# Nanobody mutations against an ABM domain-containing protein

The chemical problem at this site was to cover exposed hydrocarbon while also satisfying the polar groups around it. The target, an ABM domain-containing protein from the Terrabacteria group, presented a largely helical surface on which leucines lay among amides, arginines and a histidine. The binder was a 125-residue nanobody. All structures and binding outcomes here were computed, and none were measured.

Target sequence: MAIAIIADVPGQTKEGYEQTIRLLGDALKEAHGFIMHFSYPVEGGWHVVEVWESSRDAAEWFARHVHPNLPPDIKPERHVQELHTLIRR

Starting nanobody: QVQLVESGGGSVQAGGSLRLSCAASGRTISAYLMAWFRQAPGKERENVAVITRNGINTYYAESVKGRFTISRDNAKNTVYLQMNSLKPEDTAVYYCAAGGGLFGGGSGLSGYPYWGQGTQVTVSS

Structure prediction before any mutation:
């Protein structure tokens, strides 16, 4: 079942987000089950949305590439939402 | 808190190779996102390569992709830059830097609070 990851990243800046994408972006595009990623600034941080073929695929990506590299004071708040409908081009 | 010392610089003919090392002390590099920067005379310091704390993800400036490889050995507290197919435009002082990790600070100089003193690389035609 396709899912969305909805994450708030308190304290994240444009520059920190852009470095993250430079480091992870190529690997993300090749990740098993990855569909799309988009983001935007919010008050006090950054909001990230990803769409994946399964929650397992998203969790494996996060555990391998994101979680081990987080600074100790950054704790993204992640929610998994099952998708009823996904229309892709 | 962490002290960084680069070594391995020198002079080499175009097409040659050099391997830079960055030995760290005071703290283990396992806590840090590690990077190499370079500064040519009259130019601003630029990011060359970055490696994540666990070593899985890397970034390279477009000008060095396919020629340079960053690596880390957390057990030896050392970061490396293997530089192959060197060109005269790679001539610069090369700096090792340590940063806070993903999501912290910027990608430029402000994201890296700790720096070595640099090692000179000169590539002649």

Residues are numbered sequentially along each chain, not by an antibody scheme. In the starting model, the nanobody's L33, V50, T52 and Y59 gathered around target L23. CDR2 hydrogen-bonded to the stretch from target R64 to L70, while L102 and F103 of CDR3 lay against target T20. Each mutant was made from the template, meaning the best design up to that point, and was compared with it.

1. For L102→Y, predicted binding held about level. The leucine had packed against target T20 and N69 and shared a backbone hydrogen bond with N69. Tyrosine kept the packing and reached target L23, while its backbone bonded to T20 instead. The nanobody's L33 gained target Q19, but its Y59 lost target L23. These exchanges apparently cancelled, and the template stayed.

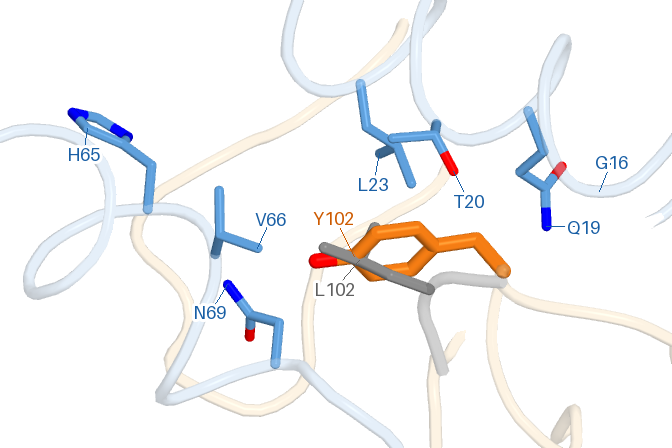
L102→Y beside target T20, L23 and N69, with the old side chain gray, the new one orange and target residues blue. Only one of the repeated predictions is pictured each time, with dashes for its possible hydrogen bonds; a bond that most other predictions lack is treated as absent in the text.

2. Benchmarked against the template, T52→F + L102→F + F103→L + Y112→P ranked far lower for predicted binding. No reliable complex emerged. The mutations enlarged a small residue beside target L23 and N69, removed the ring lying on target V9, T20, V66 and L70, and deleted the tyrosine that bonded to target Q19. Any of these could have been responsible.

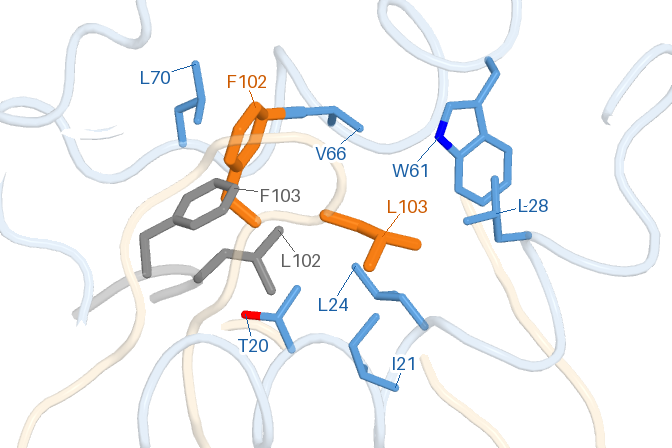
L102→F and F103→L with target T20, L24, V66 and L70.

3. The L33→A + I56→W + G101→W + L102→G combination hurt predicted binding badly. It trimmed away side chains that had covered target L23, T20 and N69, and placed large indoles near target R64 and P71. The mutant could not be positioned with confidence, so the individual effects remained unknown.

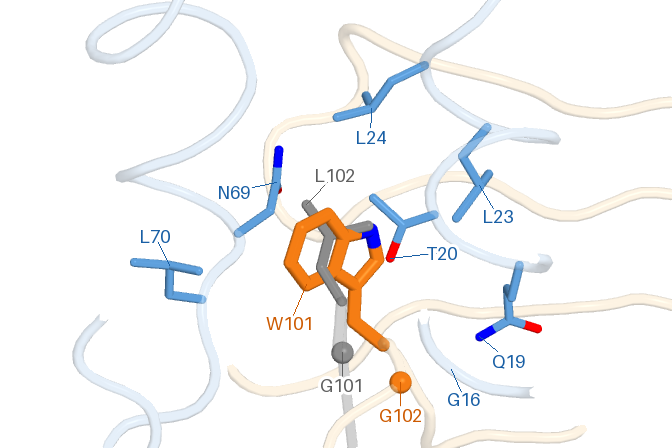
L102→G and G101→W, laid onto the template's pose, near target Q19, T20, L23 and N69.

4. When N57→D was made, predicted recognition of the target improved. Like the asparagine, this CDR2 aspartate packed against target L24 and hydrogen-bonded to target H65. Nearby, the nanobody's N54 lost its packing on target P68 and a backbone bond to target N69. The contacts alone did not explain the gain, although a carboxylate may be a stronger acceptor for the histidine. This mutant became the template.

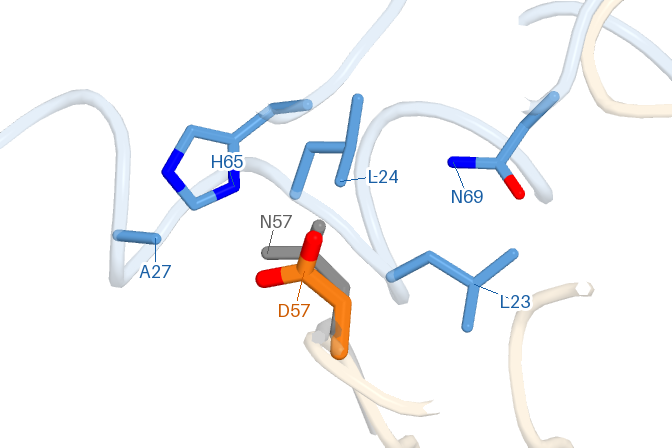
N57→D among target L23, L24, A27 and H65.

5. With I56→L, modelled affinity was essentially unchanged. Isoleucine had rested on target R64, and leucine touched both R64 and H65, while the nanobody's F103 lost contact with target T20. Either aliphatic isomer seemed able to lie along the arginine's hydrocarbon stem. The template kept isoleucine.

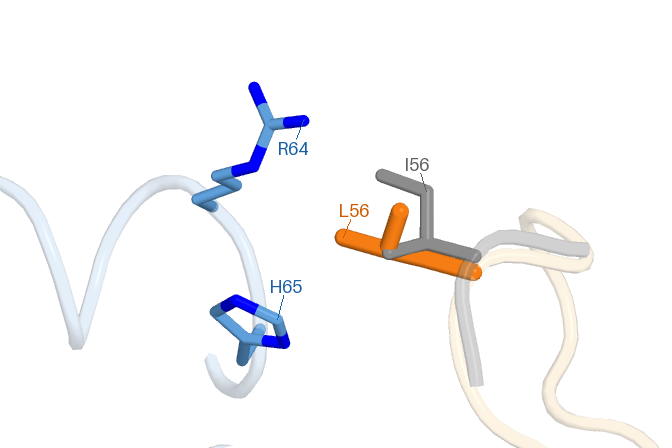
I56→L next to target R64 and H65.

6. Once the binder took on L33→F, its predicted engagement with the target was impaired. In the template this CDR1 leucine only grazed target Q19 and L23, whereas the ring packed against target L23 and N69. However, three hydrogen bonds to the target backbone disappeared: R53 to target P68, N54 to target R64, and L102 to target N69. In this setting the extra bulk probably displaced neighbouring loops, and the mutation was set aside.

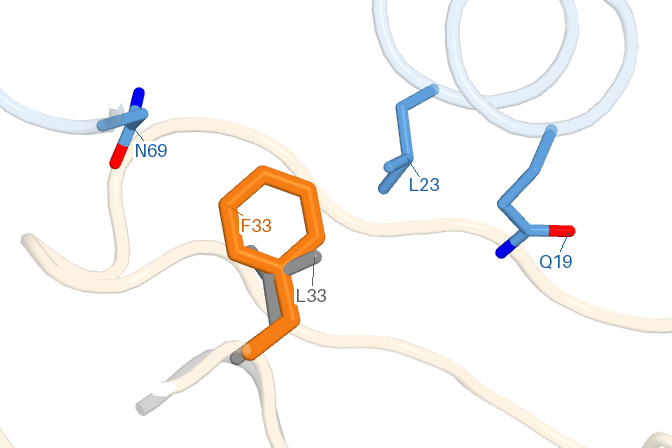
L33→F with target Q19, L23 and N69.

7. For T52→L + F103→S + G108→H + Y112→S, predicted binding worsened sharply. There was no dependable pose to inspect. The template's F103 had touched target V9, Q12, T20, V66, L70 and I74, a mostly nonpolar patch that serine could hardly cover. That loss was a plausible cause, but it could not be separated from the other three mutations.

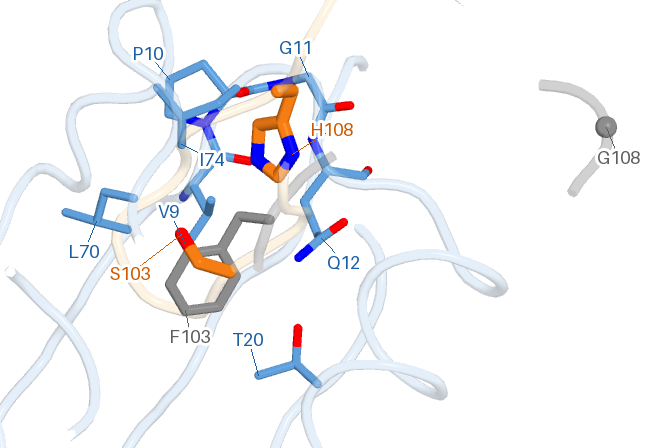
F103→S and G108→H, overlaid on the template's pose, with target V9, Q12, T20, L70 and I74.

8. Set beside the template, I56→H ranked far lower for predicted binding. Histidine only brushed target R64, on which isoleucine had packed. The nanobody's N54 regained a backbone bond to target N69, but the same three hydrogen bonds were lost as in mutant 6. A flat, polar ring seemed a poor substitute for an aliphatic group against the arginine, with effects that spread beyond the one position.

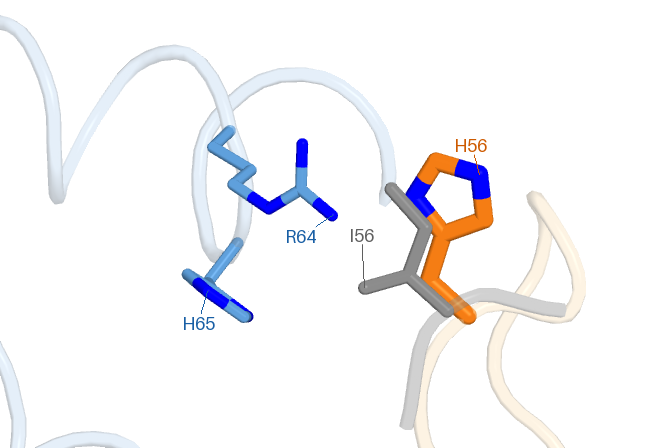
I56→H beside target R64 and H65.

9. The G100→L mutation was neutral for predicted binding. Glycine and leucine alike made only glancing contact with target P71. The added hydrocarbon at this CDR3 position evidently found little to cover, and it was not retained.

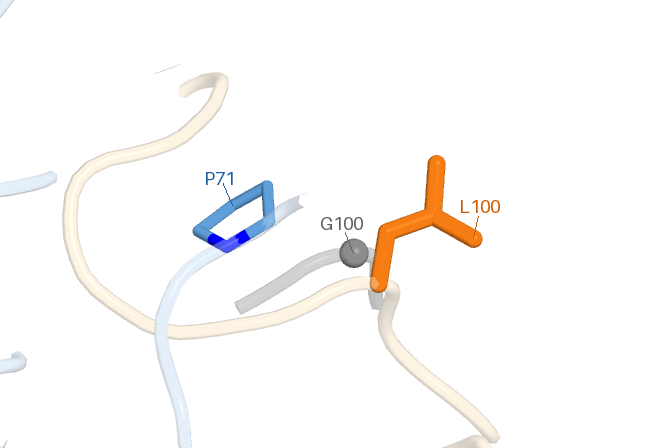
G100→L near target P71.

10. When D57→G + L102→R + G105→L + G106→I were introduced, predicted recognition deteriorated severely. The set removed the carboxylate paired with target H65, put a charge where leucine had met target T20, and replaced two flexible CDR3 glycines that had little target contact. Without a trustworthy pose, these possible causes could not be told apart.

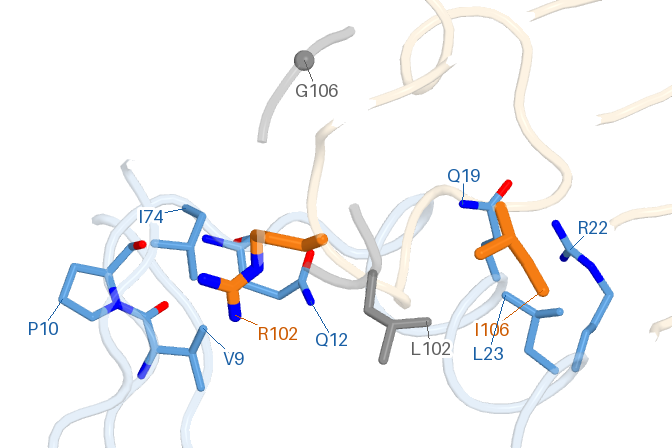
L102→R and G106→I, superposed on the template's pose, with target Q12, Q19, R22, L23 and I74.

11. As a result of D57→I, computed affinity fell steeply. This single mutation was enough to leave the complex without a credible pose. Isoleucine might have suited target L24, but it could not hydrogen-bond to target H65 as asparagine and aspartate both had. The position therefore appeared to need a compact polar side chain, despite its greasy neighbour.

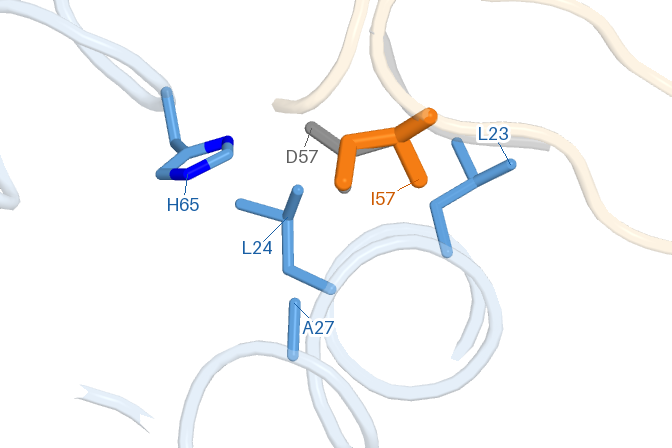
D57→I among target L23, L24, A27 and H65.

12. With G108→Q in the binder, predicted engagement was preserved. The glycine had made no consistent target contact, and glutamine merely skimmed target Q19 and R22. This part of CDR3 seemed to lie at the rim of the interface, and the template was left as it was.

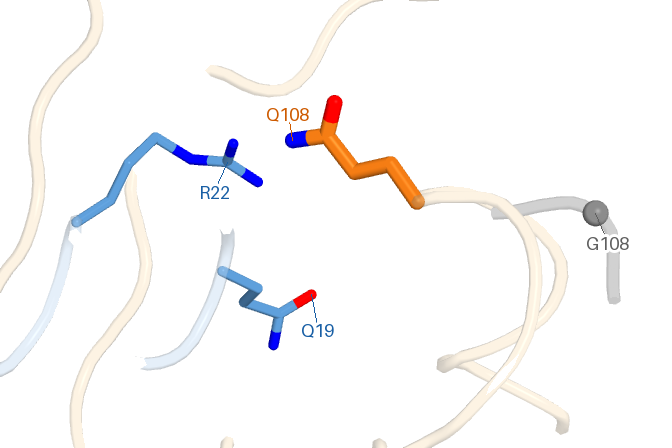
G108→Q near target Q19 and R22, with the earlier binder laid onto the new pose.

13. For N54→S + Y59→L + F103→E + G108→R, predicted binding dropped greatly. No convincing complex was obtained. The template's N54 had bonded to the backbone of target R64, and its Y59 had covered target R22 and L23. Putting a carboxylate in the largely nonpolar patch occupied by F103 was probably costly, though that mutation was not tested alone.

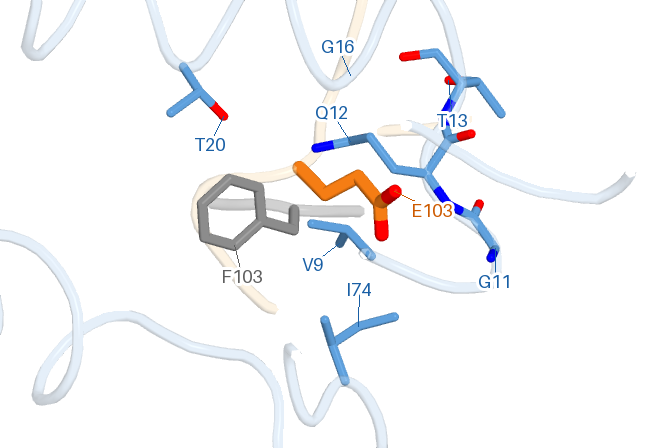
F103→E, laid onto the template's pose, with target V9, Q12, T20 and I74.

14. Measured against the template in silico, L102→G ranked far higher for predicted binding. The leucine's contacts with target T20 and N69 gave way to hydrogen bonds from the glycine backbone to target Q12 and Q19, and the pose shifted. The nanobody's F103 left target Q12 and I74 and now lay on target T20, L23, L24, V66 and N69. Its L33 gained target N69 and its D57 gained target L23, while Y112 lost its bond to target Q19.

Removing the side chain apparently let the phenyl ring settle between the helices, an opening that neither leucine nor tyrosine offered. The same mutation had been part of mutant 3, where its companions presumably masked the benefit. This mutant became the template.

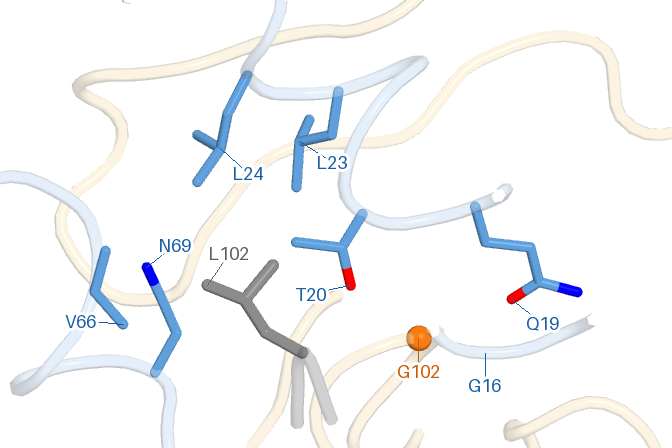
L102→G with target Q19, T20, L23, L24, V66 and N69.

15. The L33→A + F103→W + G105→K + Y112→F combination hurt predicted binding. Alanine lost the leucine's contact with target N69. Tryptophan kept target T20, L24 and N69, but traded target L23 and V66 for L70 and P71. Neither K105 nor F112 engaged the target steadily, and G102 lost its bond to target Q19. Poorer coverage of target L23 may have contributed, but no single mutation could be blamed. The template stood.

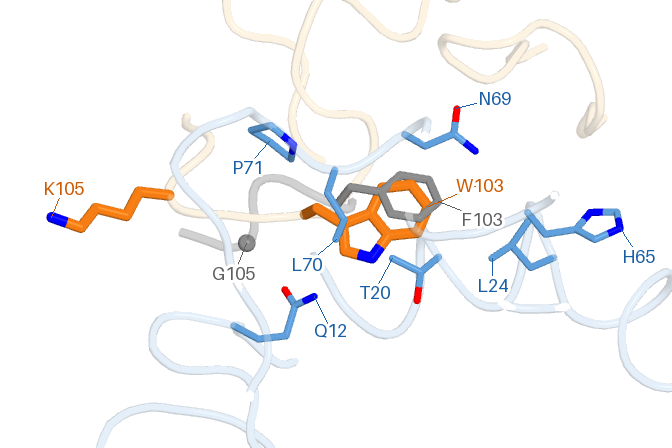
F103→W and G105→K with target Q12, T20, L24, N69, L70 and P71.

16. When L33→F + I56→L + G99→N + G101→R were made, predicted recognition improved. Where G101 had only grazed target Q19, arginine packed against target P71 and formed a salt bridge with target D73. F33 added target L23 to the existing contact with N69, L56 added target H65 to R64, and N99 barely reached target Q19. The framework residue N47 gained a hydrogen bond to target R22, while G102 lost both of its bonds.

The salt bridge was an attractive explanation, but it was never isolated. L33→F had been harmful in mutant 6, so the shifted pose may have made room for the ring, or the other mutations may have outweighed its cost. All four were kept.

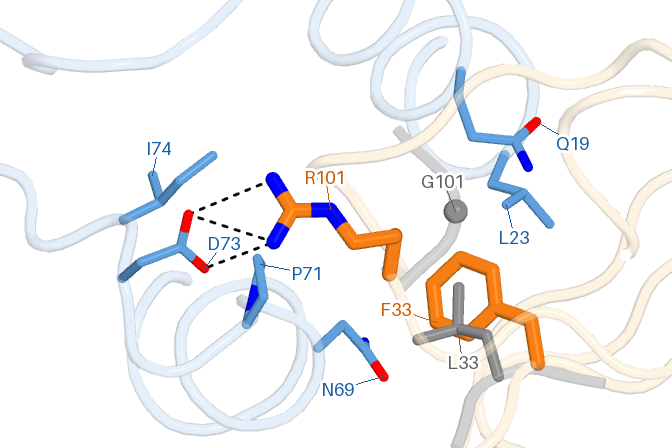
L33→F and G101→R with target L23, N69, P71 and D73.

Mutant 16 was the best design overall, with a confidently modelled interface and far better predicted binding than the start. It carried L33→F + I56→L + N57→D + G99→N + G101→R + L102→G.

Final nanobody: QVQLVESGGGSVQAGGSLRLSCAASGRTISAYFMAWFRQAPGKERENVAVITRNGLDTYYAESVKGRFTISRDNAKNTVYLQMNSLKPEDTAVYYCAANGRGFGGGSGLSGYPYWGQGTQVTVSS

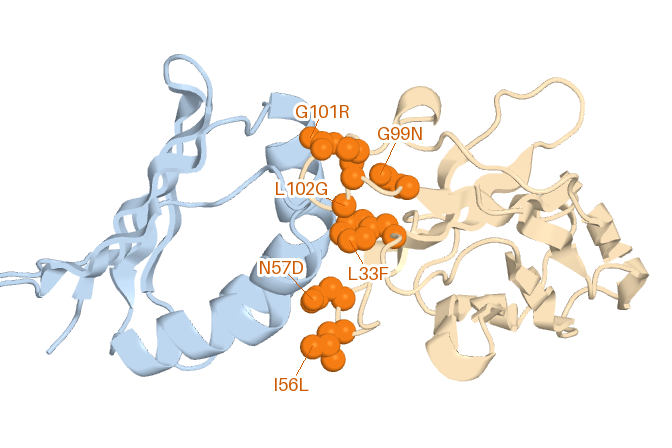
The final complex, with the target pale blue, the nanobody pale orange and side chains that differ from the start as orange spheres.

The predictions favored a nonpolar core built around target L23, covered by the nanobody's F33, V50, T52, Y59 and F103. F103 also reached target T20, L24 and V66, and did best with glycine beside it at 102. Around this core, the models favored aspartate at 57 for target H65, isoleucine or leucine at 56 for target R64, and hydrogen bonds from R53 and N54 to the target backbone. Arginine at 101, facing target D73, belonged to the best design, though its own contribution was unresolved.

The clearest things to avoid were isoleucine at 57, histidine at 56, and phenylalanine at 33 while leucine remained at 102. Every mutant that replaced F103 also fared worse, although each carried other mutations. The side chains added singly at 100 and 108 brought no predicted benefit.